# Side-chain swaps in a minibinder against Allisonella flavodoxin

Target, flavodoxin from Allisonella: MEKMNMSKRVAYFSCSGTTRRKAEQLAERVGADLFEIRASEPYTSADVRWWNPWSRCVKEHKDETCRPEFEALPNLSGVDEIWIGYPIWWYTHPRIIDTFFEQADLEGKTVHLFATSGGSGIEDSESQRREAFPDIHIVDGKRL

Starting binder: GPTVAELVEEIRALVEEAAEKLDDEELIADLRELLRPAQDGANGFYDPDDPESVEDVKASYREVIEYLREQIAAAQ

The two are predicted to dock like this:
């Protein structure tokens, strides 16, 4: 097995499957293994009613200190390059991505960001990630 | 059936009607903010290049429309 396949990882958070599909395509293109950032409490359809002020996704968005838990940390031993992907919620990343950055072993790795959206860019999320984690080597962010 | 753009326009109209008829300024402010990306063509909860995502967002917009109509009706 090529060392490069084990050295690359695509991690993603997806509710509707759009981000998952883009992550799968990216992983195939770059020769990376996939890792789903799977919320410990799965998001239900009611939880992603983004227009409803009382839904989980809105509550999480309004509380910038919110850190939704995910099931398991990826084993990043031997990984040199990681792509981290998510949908854009209200011009930025879902709060579970904050949790992932705080807990995953990202120092010393080349980190790429990617996002899915109907038009919103990744720039605010990328800027926030660089500011919060100056020791993580984030090299780019792209909307796919 | 109606397009994404047509559904967004109906939502905009219903939010303005709700703002005139409902006595809940906080709810209206929340709805305006939460719906702003959709009205700006920047809704990140769907991908227009994915047909399944387009159908999902249309369903969500129909839910918003029904919700707003119910709130307005209850206030009269």
């Amino acid at each position: 097995m090529e060392k490069m396949n084990m050295s690359k990882r695509v991690a993603y958070f997806s509710c509707s499957g759009t981000t998952r599909r883009k992550a799968e395509q990216l992983a195939e293109r770059v020769g990376a293994d996939l890792f789903e950032i799977r919320a410990s409490e799965p998001y239900t359809s009611a939880d992603v009613r983004w227009w409803n002020p009382w839904s989980r996704c809105v509550k999480e968005h309004k509380d910038e200190t919110c850190r939704p838990e995910f099931e398991a940390l990826p084993n990043l031993s031997g990984v040199d390059e990681i792509w981290i992907g998510y949908p854009i919620w209200w011009y930025t990343h879902p709060r579970i991505i904050d949790t992932f950055f705080e807990q995953a072993d990202l120092e010393g790795k080349t980190v790429h960001l990617f996002a899915t959206s109907g038009g919103s860019g990744i720039e605010d999320s990328e800027s926030q990630r660089r500011e919060a984690f100056p020791d993580i080597h984030i090299v780019d962010g792209k909307r796919l | 059936g109606p397009t994404v753009a047509e559904l967004v326009e109906e939502i905009r109209a219903l939010v303005e009607e709700a703002a005139e008829k409902l006595d809940d300024e906080e709810l209206i402010a929340d709805l305006r903010e939460l719906l702003r990306p959709a009205q700006d063509g920047a809704n990140g909860f769907y991908d227009p290049d994915d047909p399944e995502s387009v159908e999902d967002v249309k369903a969500s917009y129909r839910e918003v429309i029904e919700y707003l109509r119910e709130q307005i009706a209850a206030a009269q």

All structures and outcomes described here are predictions, and none rests on a measurement.

## R36E/S53G/E63I

Binder R36 and S53 graze target Y91 and T18, respectively, while binder E63 forms a salt bridge with target R49 and leans on target W51. Compared with the starting binder, R36E/S53G/E63I produces much looser predicted binding. No reliable pose emerges to show which swap is responsible, and the start remains the running best.

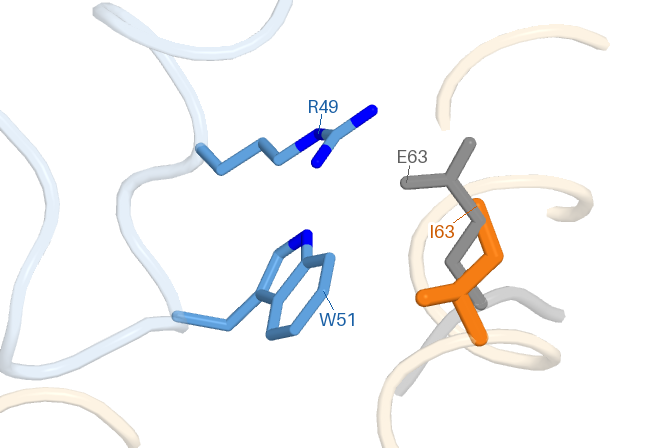
E63I beside target R49 and W51, with the old side chain gray, the new one orange and target residues blue. Here and below, any dashes link polar atoms that lie close in one sampled model; the text goes by what most predictions agree on, which may be fewer bonds.

## L34W/G44Y

Binder L34 rests against target P53, V58 and W90, and binder G44 skirts the target loops around I88 and G118. The L34W/G44Y mutant shows greatly reduced predicted binding. It has no dependable pose, possibly because the large rings lack room.

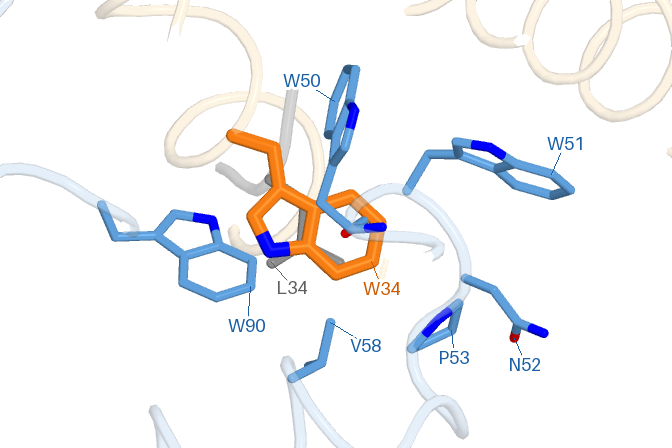
L34W near target P53, V58 and W90.

## L27I/F45Y/V64I

Binder L27 touches target W54, binder V64 touches target W51, and binder F45 occupies a pocket of target W50, C57, W89 and W90. The predicted interface of L27I/F45Y/V64I is far worse than that of the running best. The complex cannot be placed confidently, leaving the cost of these conservative swaps unexplained.

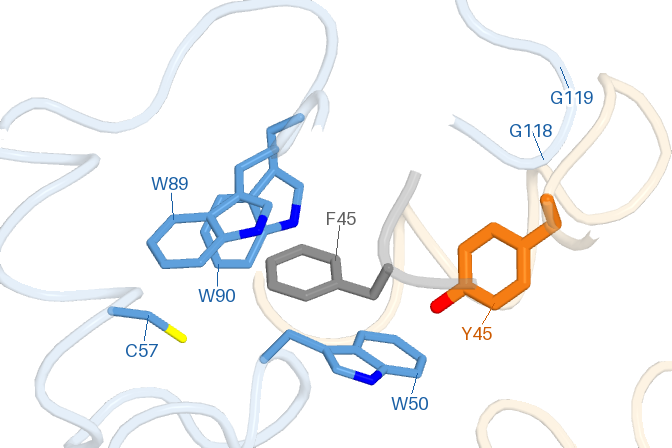
F45Y overlaid on the earlier pose, with target W50, C57, W89 and W90.

## E25K/N43F/F45D

Binder E25 has no steady contact, N43 makes a backbone hydrogen bond with target G118, and binder F45 fills the tryptophan pocket. Relative to the running best, E25K/N43F/F45D makes the predicted interaction much stronger and is carried forward.

Binder F43 takes over the pocket, while D45 hydrogen-bonds to the side chains of target S14, S16 and T19 and the target backbone from C15 to T19. Loops rich in hydroxyls and backbone amides suit a carboxylate, so the gain probably comes from satisfying both sites at once, although no swap is isolated.

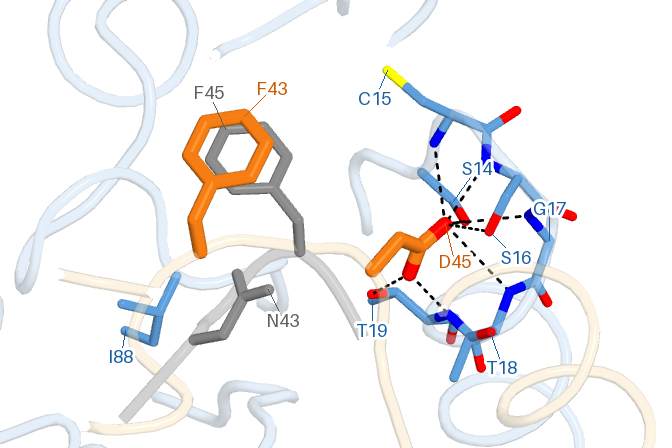
F45D and N43F with target S14 through T19 and I88.

## L35Y/Y46Q/P48T

Binder L35 contacts target W50 and W51, binder Y46 lies along target S117 and G118, and binder P48 also meets that glycine. The binder is changed by L35Y/Y46Q/P48T, and a large predicted impairment follows. Binder Y35 and Q46 keep the same partners, while T48 only grazes target G118, a small difference that hardly explains the loss.

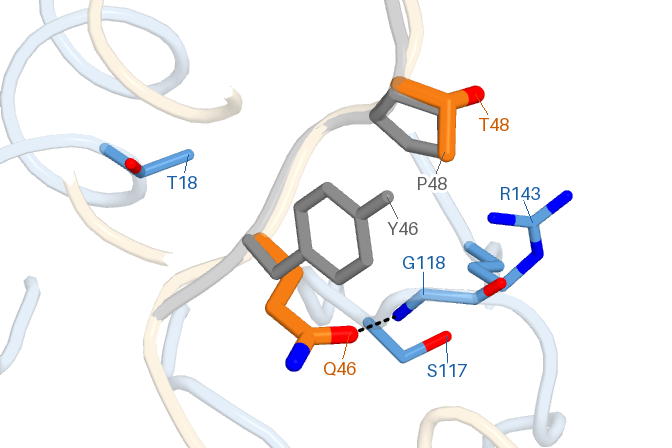
Y46Q and P48T near target S117, G118 and R143.

## D40G/S60N

Binder D40 hydrogen-bonds to target Y91 and S120, and binder S60 to target W50. D40G/S60N weakens predicted affinity. Neither new residue keeps these bonds, which probably outweighs a regained salt bridge between binder E63 and target R49.

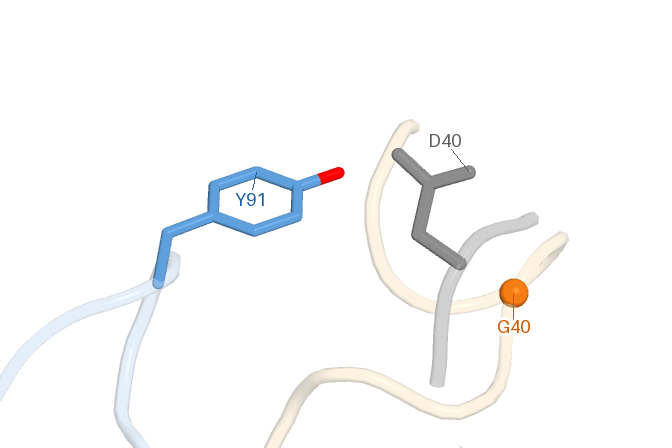
D40G beside target Y91.

## L27M/D50E/E63L

Binder L27 brushes target P53, binder D50 pairs with target R21, and binder E63 rests on target W51. Compared with the running best, L27M/D50E/E63L produces much looser modelled binding. Binder E50 keeps the salt bridge, but M27 and L63 make little or no contact. Backbone bonds to target W90 and S120 also disappear, suggesting a wider loosening.

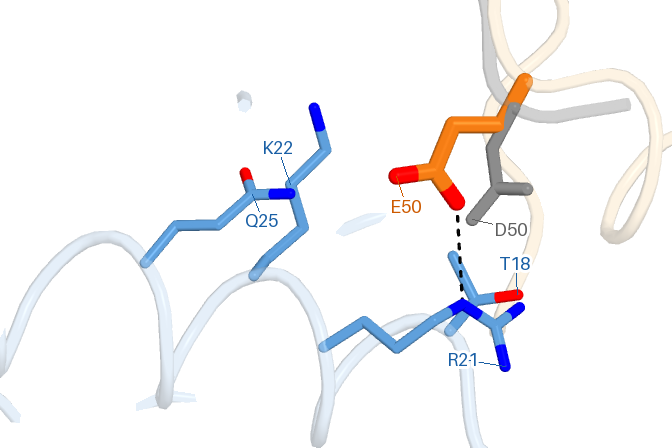
D50E near target T18, R21 and K22.

## P37T/E52D/Y67K

Binder P37 contacts target W90 and Y91, binder E52 pairs with target R21, and binder Y67 lies on target W51. The P37T/E52D/Y67K mutant shows improved predicted binding and becomes the running best.

Binder T37 and L34 now meet target W50, and binder K67 adds a hydrogen bond to the backbone of target W51. Closer engagement of these tryptophans may more than offset the salt bridge lost at binder position 52.

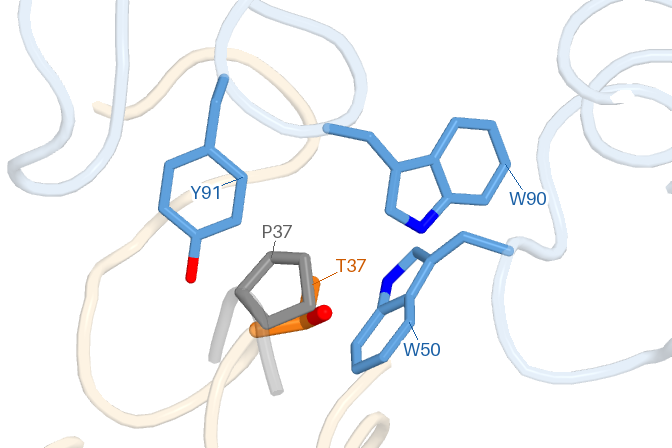
P37T with target W50, W90 and Y91.

## L34D/G41A/F43M

Binder L34 touches target W50 and W51, binder G41 bonds to the backbone of target G118 through S120, and binder F43 fills the pocket. The predicted interface of L34D/G41A/F43M is worse than that of the running best. Binder D34 and M43 keep most partners, but A41 loses the backbone bonds, perhaps because its methyl group hinders close approach.

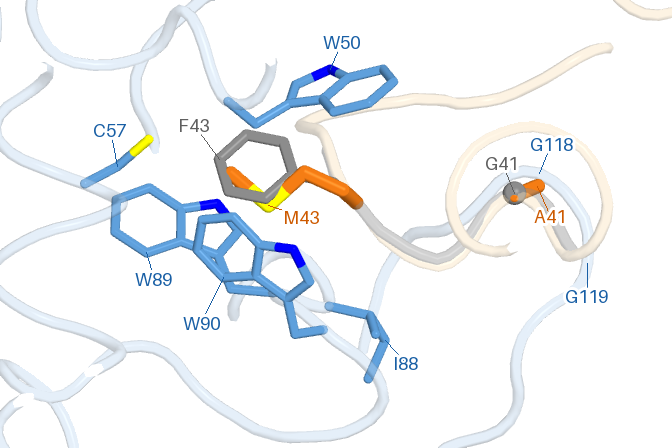
F43M and G41A with target W50, W89, W90 and G118.

## V57R/K67F

Binder V57 has no lasting contact, while K67 leans on target W51 and bonds to its backbone. Relative to the running best, V57R/K67F makes the computed interaction stronger, and both swaps are kept. Binder R57 reaches the backbone of target G118 with a hydrogen bond, and binder F67 lies against target W51 and P53. The arginine's reach, the ring's nonpolar surface or both could account for the gain.

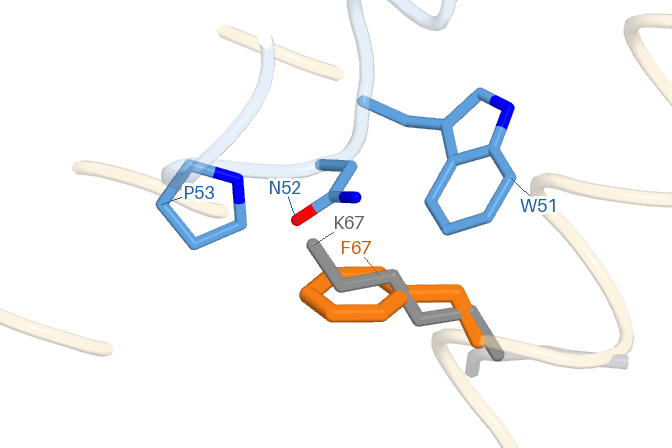
K67F beside target W51, N52 and P53.

## D30H/L34I/P48V

Binder D30 has no steady partner, L34 contacts target W50 and W51, and binder P48 touches target G118. With D30H/L34I/P48V, what follows for predicted binding is a large impairment. The pose shifts, with binder H30 bonding to the backbone of target W51 and binder V48 meeting target S16. The new contacts apparently cannot replace those lost at target K22, Y91 and G118.

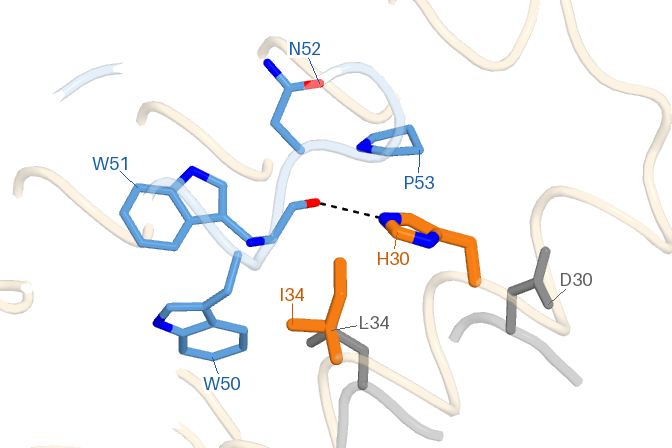
L34I and D30H near target W50, W51 and P53.

## F43Y/P48A/Y61N

Binder F43 sits in the pocket, while P48 and Y61 touch target G118 and W50, respectively. F43Y/P48A/Y61N leaves predicted affinity about as is, so the running best stands. Binder Y43 keeps the pocket contacts and bonds to the backbone of target V48, whereas binder A48 and N61 disengage. Either the new bond compensates or the lost contacts matter little.

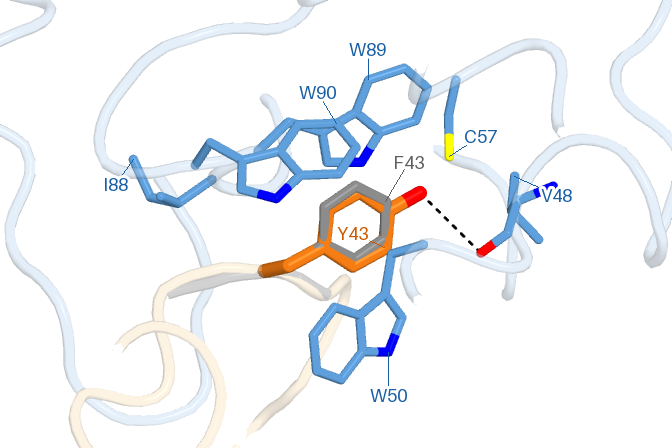
F43Y among target V48, W50, W89 and W90.

## A42L/D50N/F67W

Binder A42 makes backbone bonds with target W90 and Y91, binder D50 pairs with target R21, and binder F67 covers target W51 and P53. Compared with the running best, A42L/D50N/F67W produces looser predicted binding. Binder W67 keeps the same partners, but neutral N50 forfeits the salt bridge, and L42 and D40 lack the earlier bonds to target Y91. These polar losses are a plausible cause.

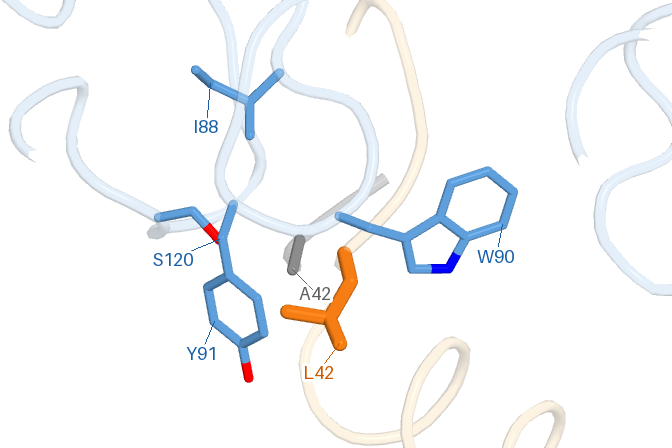
A42L near target W90, Y91 and S120.

## D40L/G44K/Y46R

Binder D40 hydrogen-bonds to target Y91 and S120, while binder G44 and Y46 bond to the backbones of target I88 and S117, respectively. The D40L/G44K/Y46R mutant shows sharply reduced predicted binding. No trustworthy pose is found, as with the mutant containing G44Y, hinting that position 44 has no room for a large side chain.

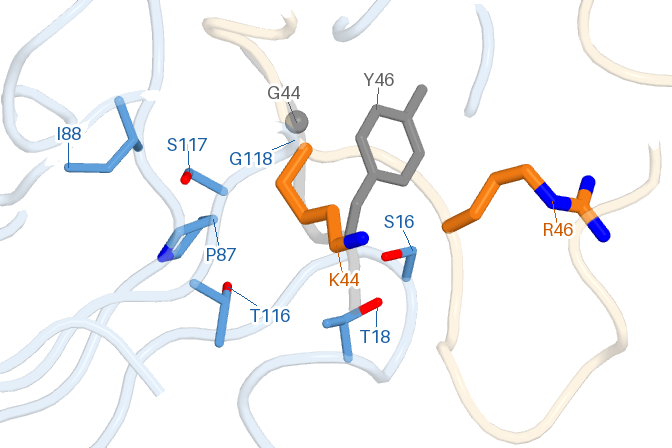
G44K and Y46R with target I88, S117 and G118.

## F43N/D45P/F67Y

Binder F43 fills the pocket, D45 engages the target's S14 to T19 segment, and binder F67 covers target W51 and P53. The predicted interface of F43N/D45P/F67Y is far worse than that of the running best. Its placement is uncertain, probably because both the pocket ring and the carboxylate are gone.

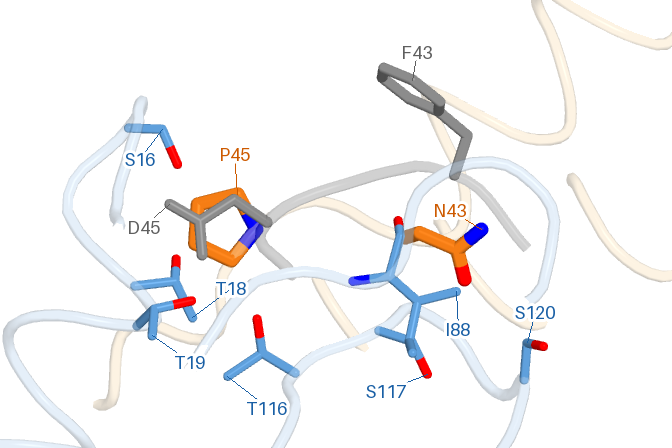
D45P and F43N overlaid on the earlier pose, with target S16, T18, T19 and I88.

## F43N/D45F/S60A

Binder F43 and D45 hold the pocket and the polar segment, and S60 bonds to target W50. Relative to the running best, F43N/D45F/S60A makes the modelled interaction much weaker. The pose shifts, binder F45 returns to the tryptophans, and N43 and A60 make only glancing contact. Aromatic packing seems insufficient without the carboxylate and the lost backbone bonds to target G118 through S120.

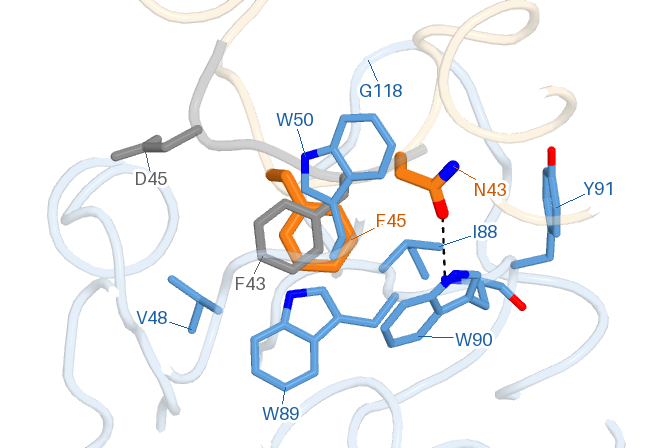
D45F and F43N with target W50, W89, W90 and Y91.

## G41T/D50L/R57L

Binder G41 bonds to the backbone of target G118 through S120, binder D50 pairs with target R21, and binder R57 bonds to target G118. The binder is changed by G41T/D50L/R57L, and severe predicted impairment follows. All these polar links vanish, although binder T41 still touches target G118. As with alanine, a side chain at binder position 41 probably holds the backbones apart.

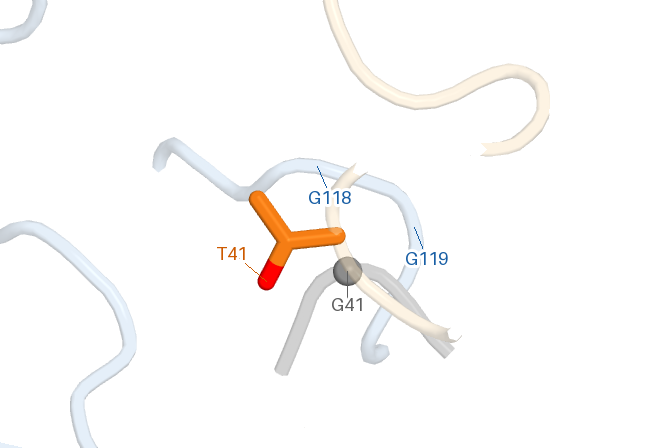
G41T beside target G118 and G119.

## D45N/D47E/E63V

Binder D45 bonds to target S14 through T19 and T116, binder D47 pairs with target K22, and binder E63 touches target W51. D45N/D47E/E63V greatly weakens predicted affinity. Binder E47 and V63 keep the same partners, but N45 hydrogen-bonds only to target S16 and T116, and binder D50 loses its salt bridge. The missing charge at position 45 is the likeliest cause, since asparagine nearly matches aspartate in shape.

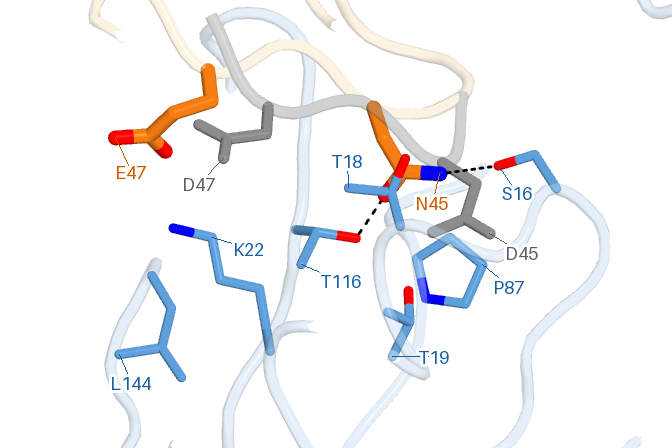
D45N and D47E near target S16, T18, K22 and T116.

## The final design and what the target favors

The overall best carries E25K/P37T/N43F/F45D/E52D/V57R/Y67F and is predicted to bind far better than the start, with a confidently modelled interface.

Final binder: GPTVAELVEEIRALVEEAAEKLDDKELIADLRELLRTAQDGAFGDYDPDDPDSVEDRKASYREVIEFLREQIAAAQ

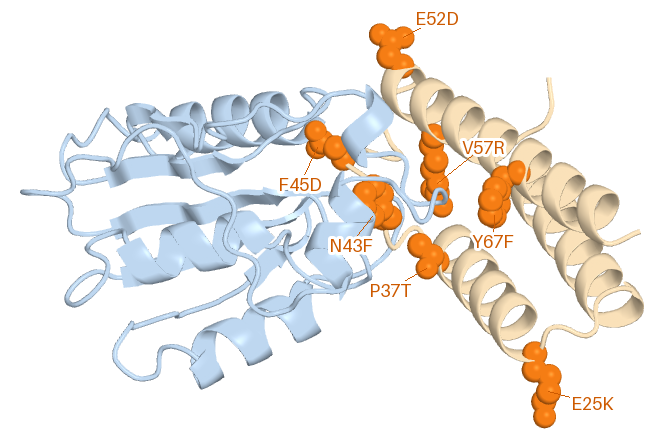
The final complex, with the target pale blue, the binder pale orange and side chains that differ from the start as orange spheres.

The predictions favor a binder loop that serves two sites together: an aromatic ring at position 43 for the pocket of target W50, C57, W89 and W90, and aspartate at binder position 45 for target S14 through T19. Phenylalanine suits the pocket, and tyrosine appears tolerated. Glycines at binder positions 41 and 44 and alanine at 42 seem to allow close pairing with the target backbone.

Around this core, the favored binder has D40 bonded to target Y91, acidic residues at 47 and 50 facing target K22 and R21, and arginine at 57 reaching target G118. Binder L34, T37, S60, V64 and F67 give mostly nonpolar cover to target W50 and W51.

Because the swaps come in groups, these individual preferences remain inferences. The predictions argue chiefly against removing the charge at binder position 45, leaving the pocket without a ring, enlarging the loop glycines, or giving up the polar links at positions 40 and 50.